# Reading a nanobody's interface with a death-on-curing protein

The target, a death-on-curing family protein from Campylobacterales: MKYIELSEAIAIHEKIIEKTGGLSGYNETQIGYLASALEHIKNDDYYPTITDKITHLIFSCVKFHPFADGNKRTSIFLGMHFLDLDGKYNDKFAEVMEDIVVGVADDSITKDDLNQILQNFIDKNISNK

The starting binder, a nanobody: EVQLVESGGGLVQPGRSLTLSCAASGFPVSEYGMTWYRQAPGKQRELVAFIYLSSIFYADSVKGRFTISRDNAKNSIYLQMNSLRPEDTALYYCAAQEVDPGSDEPGNIYWGQGTQVTVSS

Co-folded model of the target and the binder:
């Protein structure tokens, strides 16, 4: 399985800010939490499935605010990129996830809820890739 | 007790090299996210370089000139600074971030005291 490196995640964020506007850059102390998440999902003992891995990645990016702006949108694009690396990308992902990541940010959607939503998306849409 | 002690700072001429060390005690550097930061007078703290497991990251301003490394046997991290410029002048310090692969919560961050690097003619 191929994984996203921290430098690649930062590059994705930069492209998002270029297109949408907002403050560029990352939080100097909280960027480490994203780096940690990107490494931890490589460990199958803790994150055995693609769903578990992408759940942790999106959750970490939304909750720990590694970037100055665009953390929710960046979390969606990181999830899209990770699915694409595994051959499971579906072009409806961003549309489905827009309101979901808002709910993660305001605590109306738990990490377990996010995991189930992502599992349902992958199960329903894996044949469309 | 967690402690981080930086050393190797000094006054150097532009274009020269310097190696900083951060000796850690109370935890294994191999299990923590380790970062070099710098702060110049009147400026905000800036991340310089980061190492955790297989991940290494550099700020754009130092890419190609600075190298972070880790020596687990000495429980230390290093910053090799080549082609130094006056704008690299700052207090350099290391930080360690406690991370747990299964945790949903941020870990504690521990800070060193810093070592001064001055790049001047």
């Amino acid at each position: 399985m191929k994984y996203i490196e921290l430098s690649e995640a930062i590059a994705i964020h930069e492209k998002i800010i270029e297109k949408t506007g907002g403050l560029s850059g990352y939080n100097e102390t909280q960027i480490g939490y994203l780096a940690s998440a990107l490494e931890h999902i490589k460990n199958d003992d803790y994150y055995p499935t693609i769903t578990d891995k992408i759940t942790h990645l999106i959750f970490s990016c939304v909750k720990f605010h590694p970037f100055a702006d665009g953390n929710k949108r960046t979390s969606i694009f990181l999830g899209m990129h990770f699915l694409d690396l595994d051959g499971k990308y579906n072009d409806k992902f961003a549309e489905v996830m827009e309101d979901i990541v808002v709910g993660v940010a305001d605590d109306s959607i738990t990490k377990d809820d996010l995991n189930q939503i992502l599992q349902n998306f992958i199960d329903k849409n894996i044949s469309n890739k | 007790e967690v402690q981080l002690v930086e050393s190797g700072g000094g006054l150097v001429q532009p274009g020269r090299s310097l190696t900083l060390s951060c000796a850690a005690s109370g935890f294994p550097v191999s299990e923590y996210g380790m970062t070099w930061y710098r702060q110049a007078p009147g400026k905000q703290r800036e991340l310089v370089a980061f190492i955790y497991l297989s991940s290494i990251f550099y700020a754009d301003s130092v890419k190609g000139r600075f190298t972070i490394s880790r020596d687990n046997a000495k429980n230390s991290i290093y910053l090799q600074m080549n082609s130094l410029r006056p704008e690299d002048t700052a207090l350099y310090y290391c930080a360690a971030q406690e991370v747990d692969p299964g945790s949903d919560e941020p870990g504690n961050i521990y800070w060193g005291q810093g070592t001064q690097v001055t790049v001047s003619s």

The site is mostly helical. The binder's CDR2 loop lies against target Leu6, Ile10, Tyr26, Ala35, Ser36, Glu39 and His40, while CDR3 reaches target Tyr33, Tyr46, Tyr47, Phe64 and Lys111. The framework meets target Tyr26, Glu28 and Thr29.

All structures and binding outcomes here are computed predictions, not measurements. Each candidate carries substitutions in the binder and is compared with the reference, the best design so far. Numbering is sequential along each chain.

## The CDR2 and CDR3 loops

Does D100E/P101R/G102V improve binding to the target?

Prediction: No, it makes binding far worse, and the candidate cannot be placed reliably. In the reference, binder Pro101 rests against target His40 and Tyr46, and its backbone hydrogen-bonds to target Tyr47. Losing the rigid proline may unsettle this turn, though the substitutions cannot be judged separately.

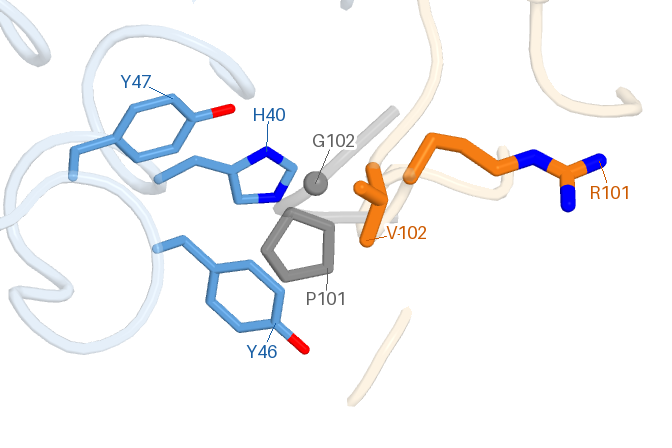
P101R/G102V is overlaid on the reference pose near target His40, Tyr46 and Tyr47, with old side chains gray, new ones orange and target residues blue. Here and below, any dashes link polar atoms that lie close in one sampled model; the text counts only contacts that most of the models share.

Will S54R/P106W let the binder engage the target more strongly?

Prediction: No, far less strongly, with no dependable binding arrangement. Binder Ser54 normally hydrogen-bonds to target Glu39, and binder Pro106 sits against target Tyr33 and Phe64. Both replacements are much larger, so crowding is a plausible cause.

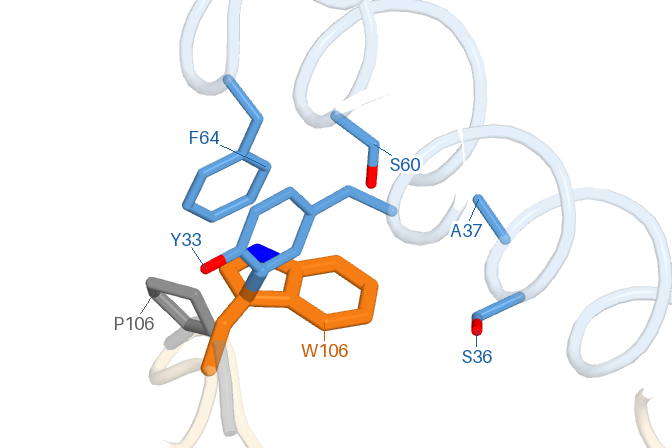
P106W is shown among target Tyr33, Ser36, Ala37, Ser60 and Phe64.

Can I order L53D/F57M/I109D without worrying about losing binding?

Prediction: No, binding likely drops sharply, and the geometry becomes uncertain. Binder Leu53 lies against target Glu39, which could repel an aspartate. The candidate also gives up the ring of binder Phe57, which covers target Leu6, Ser7, Ile10 and Tyr26, and puts a charge where binder Ile109 grazes target Thr29 and Tyr33.

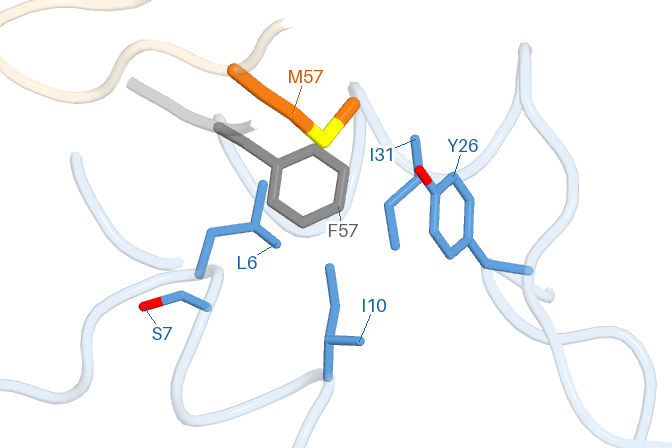
F57M appears beside target Leu6, Ser7, Ile10, Tyr26 and Ile31.

In what direction, if any, would Y52L/G102N move binding?

Prediction: Steeply downward, with no convincing complex. Binder Tyr52 spans target Ser36, Glu39 and His40, hydrogen-bonding to the last, and leucine may be too short to cover that surface. Binder Gly102 only brushes target Tyr46 and Tyr47, but replacing it could restrict the backbone.

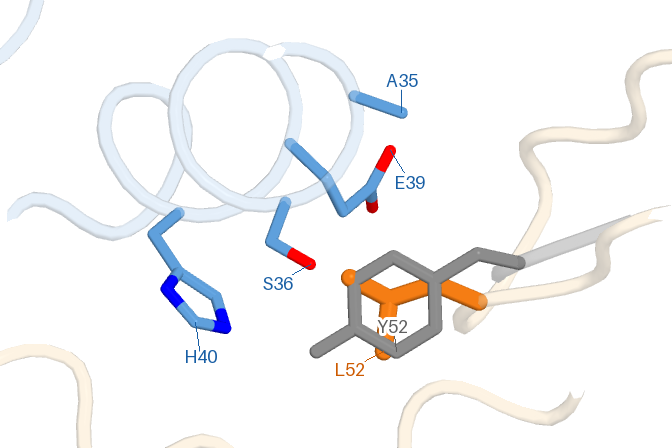
Y52L is shown with target Ala35, Ser36, Glu39 and His40.

## Around target Phe59 and Phe64

Claim: the D100P/E105Y candidate is a better binder than the reference. Agree or disagree?

Prediction: Agree, it binds far better and becomes the reference. Binder Glu105 hardly reaches target Phe64, whereas Tyr105 lies against both target Phe59 and Phe64, a natural setting for a ring. Binder Pro100, like the aspartate, only skims target His40, so any benefit may come from loop shape. Backbone hydrogen bonds also shift, forming at binder Val99 and Gly102 and disappearing at Pro101 and Gly107.

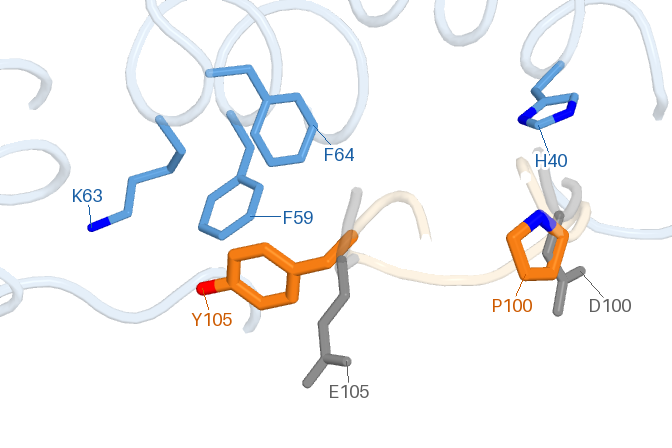
D100P/E105Y appears with target His40, Phe59, Lys63 and Phe64.

Does S54N/P100L/P106I improve binding to the target?

Prediction: No, it makes binding worse. Binder Asn54 loses serine's hydrogen bond to target Glu39, while Leu100 and Ile106 keep much the same contacts as the prolines. Elsewhere, hydrogen bonds to target Thr29 and His40 vanish, as does contact with target Phe59, perhaps because CDR3 loosens.

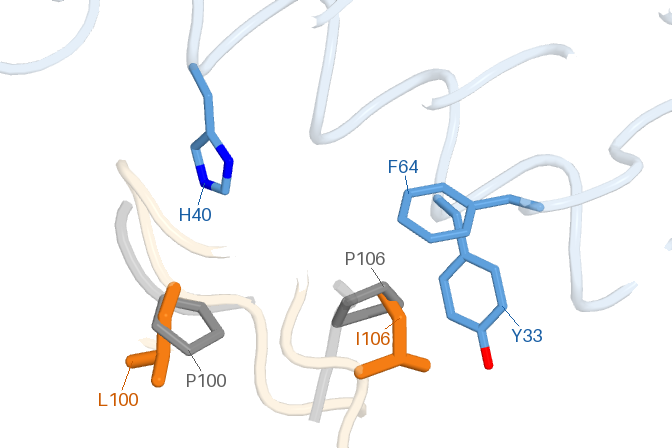
P100L/P106I is shown near target Tyr33, His40 and Phe64.

Will S55F/Y105R let the binder engage the target more strongly?

Prediction: No, far less strongly, and its position on the target is unresolved. Phenylalanine may crowd the spot where binder Ser55 meets target Glu39, while arginine removes the ring lying against target Phe59 and Phe64.

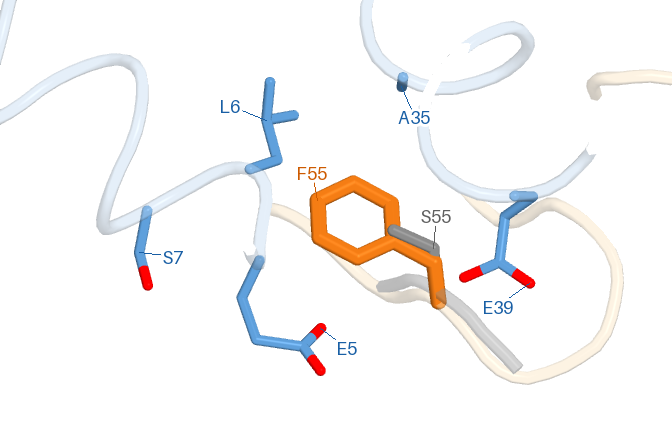
S55F is overlaid on the reference pose near target Glu5, Leu6, Ser7, Ala35 and Glu39.

## The helical face and target Tyr46 and Tyr47

Can I order F57L/V99L/G102F without worrying about losing binding?

Prediction: Yes, binding should improve greatly, and this becomes the reference. Binder Leu57 keeps contact with target Leu6, Ile10 and Tyr26 and adds Ile31. Binder Leu99 covers target Gly32, Tyr33 and Ser36, where valine meets Ser36 and His40. Binder Phe102 settles against target Tyr46 and Tyr47 in place of glycine's backbone hydrogen bond. Together, the added hydrophobic packing seems to outweigh losses elsewhere, including contact with target Phe59.

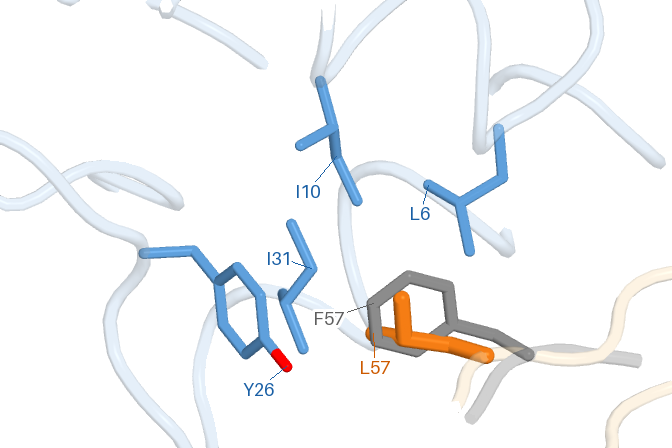
F57L is shown among target Leu6, Ile10, Tyr26 and Ile31.

In what direction, if any, would L99V/G107R move binding?

Prediction: Far downward. The shorter binder Val99 gains a backbone hydrogen bond to target Ser36 but no longer reaches target Gly32, and binder Gln97 loses its hydrogen bond to the backbone of target Thr29. Binder Arg107 keeps glycine's backbone bond to target Tyr33, adding bulk and charge without a new partner.

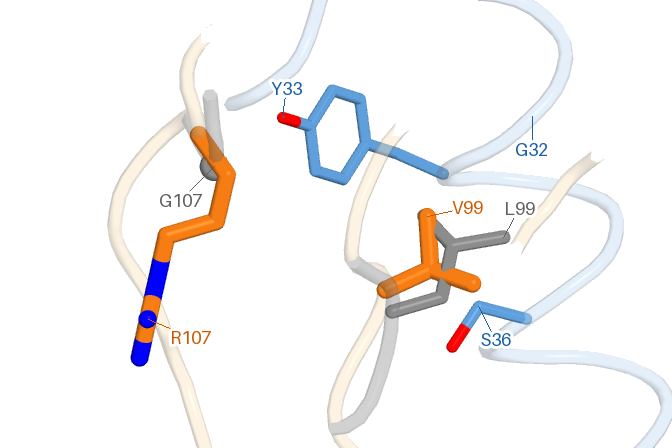
L99V/G107R appears beside target Gly32, Tyr33 and Ser36.

Claim: the L53D/L99H candidate binds better than the reference. Agree or disagree?

Prediction: Disagree; it binds far worse. Binder Asp53 puts a negative charge beside target Glu39, and binder Ser55 loses its packing and backbone hydrogen bond there. Binder His99 retains leucine's contacts and adds hydrogen bonds to target Ser36 and His40. Repulsion is a likely cost, though burying a polar histidine may also hurt.

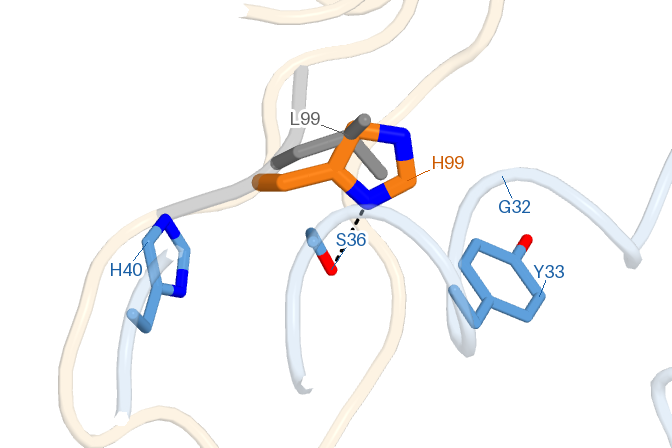
L99H is shown with target Gly32, Tyr33, Ser36 and His40.

Does L57F/L99F/F102R improve binding to the target?

Prediction: No, it makes binding much worse. Binder Phe57 gives up target Ile31, and binder Arg102 keeps target Tyr46 but loses Tyr47. Binder Phe99 holds leucine's contacts and adds a backbone hydrogen bond to target His40, yet bonds to target Thr29 and Tyr33 disappear, suggesting that CDR3 sits less well.

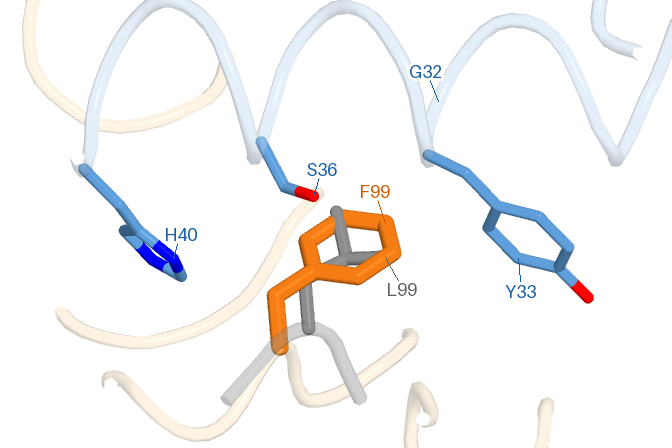
L99F appears against target Gly32, Tyr33, Ser36 and His40.

## Around target Leu6 and Glu39

Will Y52F/L57Y let the binder engage the target more strongly?

Prediction: No, less strongly. Binder Phe52 trades tyrosine's hydrogen bond to target His40 for packing against it. Binder Tyr57 gains target Ser7 and a hydrogen bond to target Tyr26 but, like phenylalanine, misses target Ile31. A branched side chain may fit this patch better than a ring.

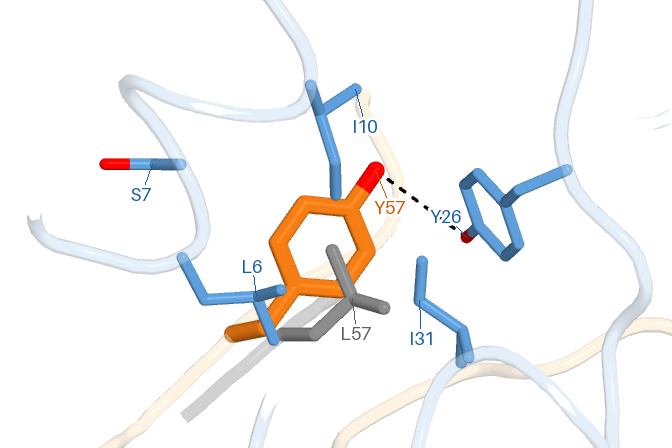
L57Y is shown among target Leu6, Ser7, Ile10, Tyr26 and Ile31.

Can I order S54H/S55Y/F102M without worrying about losing binding?

Prediction: No, binding likely drops a long way. Binder His54 hydrogen-bonds to target Glu5 instead of Glu39. Binder Tyr55 adds contact with target Leu6 and Ala35 but loses its backbone bond to target Glu39, so the small serines appear to hold that carboxylate better. Binder Met102 still meets target Tyr46 and Tyr47, although without a ring.

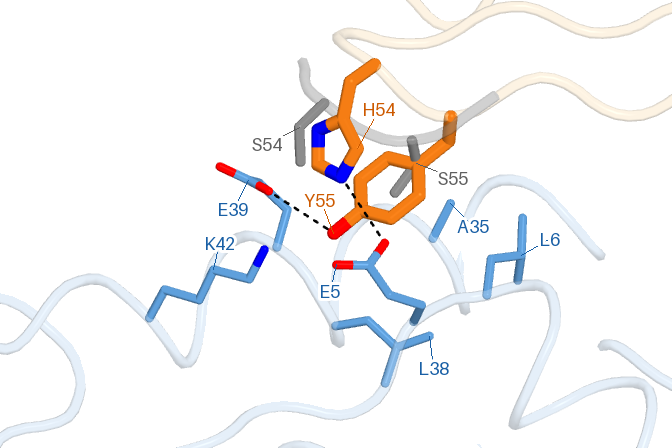
S54H/S55Y appears with target Glu5, Leu6, Ala35, Leu38, Glu39 and Lys42.

In what direction, if any, would F50V/F102I move binding?

Prediction: Sharply downward. Binder Phe50 covers target Leu6, Gly32 and Ala35, whereas valine makes no lasting contact. Binder Ile102 reaches target Tyr46 but no longer Tyr47, and hydrogen bonds to target Thr29 and Tyr33 are lost. The smaller side chains probably leave gaps.

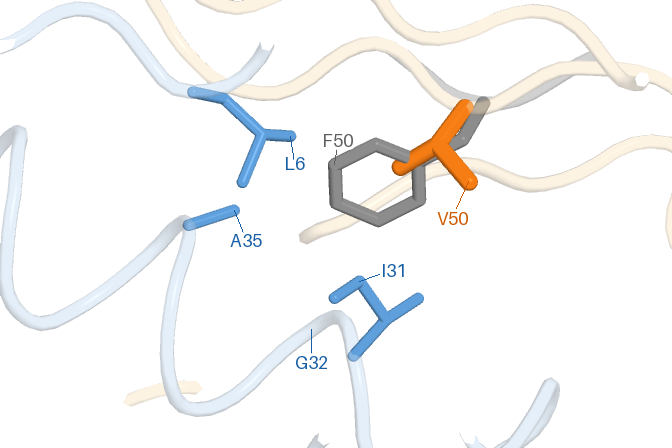
F50V is shown facing target Leu6, Ile31, Gly32 and Ala35.

Claim: the Y52F/P106E candidate is a better binder than the reference. Agree or disagree?

Prediction: Agree, it binds better and becomes the reference. Binder Glu106 preserves proline's contacts with target Tyr33 and Phe64 and adds a hydrogen bond to target Gln30. Binder Phe52 again rests against target His40 without a hydrogen bond. Since Y52F appears in both a gain and a loss, its partner substitution may decide the result, but neither is tested alone.

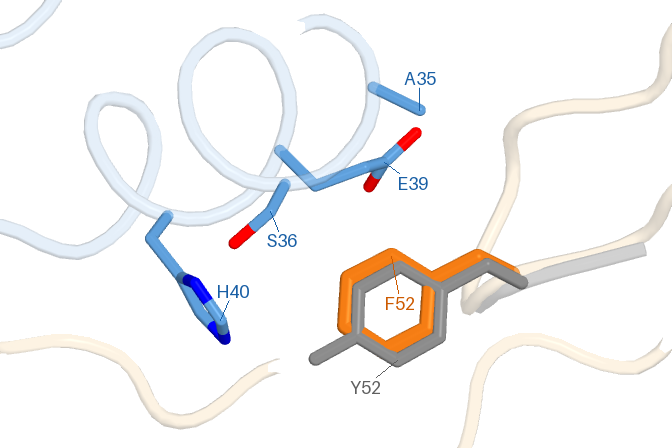
Y52F appears beside target Ala35, Ser36, Glu39 and His40.

Does S54Q/P100L improve binding to the target?

Prediction: No, it makes binding far worse, and no trustworthy arrangement emerges. Binder Ser54 hydrogen-bonds to target Glu39 and Lys42, a geometry the longer glutamine may not match. Binder Pro100 has only glancing contact with target Ser36 and His40, so replacing it could act through loop shape.

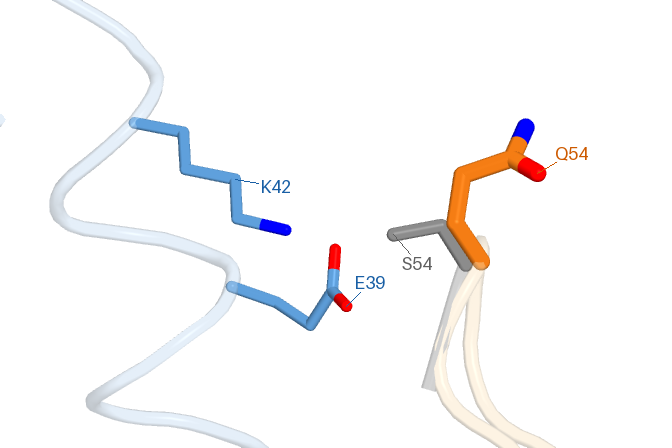
S54Q is overlaid on the reference pose near target Glu39 and Lys42.

## The whole interface

The best design overall carries Y52F/F57L/V99L/D100P/G102F/E105Y/P106E. Its interface is modeled with confidence, and it is predicted to bind far better than the start.

Its sequence: EVQLVESGGGLVQPGRSLTLSCAASGFPVSEYGMTWYRQAPGKQRELVAFIFLSSILYADSVKGRFTISRDNAKNSIYLQMNSLRPEDTALYYCAAQELPPFSDYEGNIYWGQGTQVTVSS

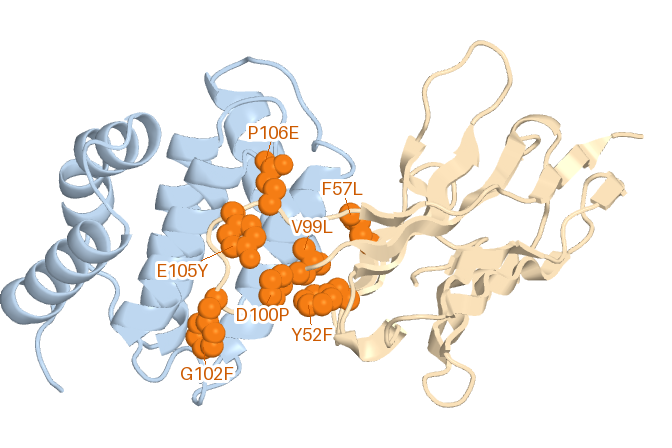
The final complex shows the target in pale blue and the binder in pale orange, with side chains that differ from the start as orange spheres.

Because every candidate combines substitutions, the preferences at single positions are inferences. In CDR2, the predictions favor aromatic rings at binder positions 50 and 52 against the helical face, with no need for a hydroxyl at 52. They favor leucine at 57, reaching target Ile31, and small serines at 54 and 55 to hydrogen-bond with target Glu39.

In CDR3, they favor binder Leu99 across target Gly32, Tyr33 and Ser36, prolines at 100 and 101, and binder Phe102 against target Tyr46 and Tyr47. Binder Glu106 combines packing with a hydrogen bond to target Gln30. Binder Tyr105 arrives with a large predicted gain, although it is not among the final contacts. The salt bridge from binder Asp104 to target Lys111 and the framework's hydrogen bonds to target Glu28 are present in both the starting and final designs.

The predictions disfavor a negative charge at binder position 53, bulk at 54 and 55, and loss of the ring at 50, 52 or 102. On this surface they tend to favor a close fit, and extra hydrogen bonds alone do not ensure a gain.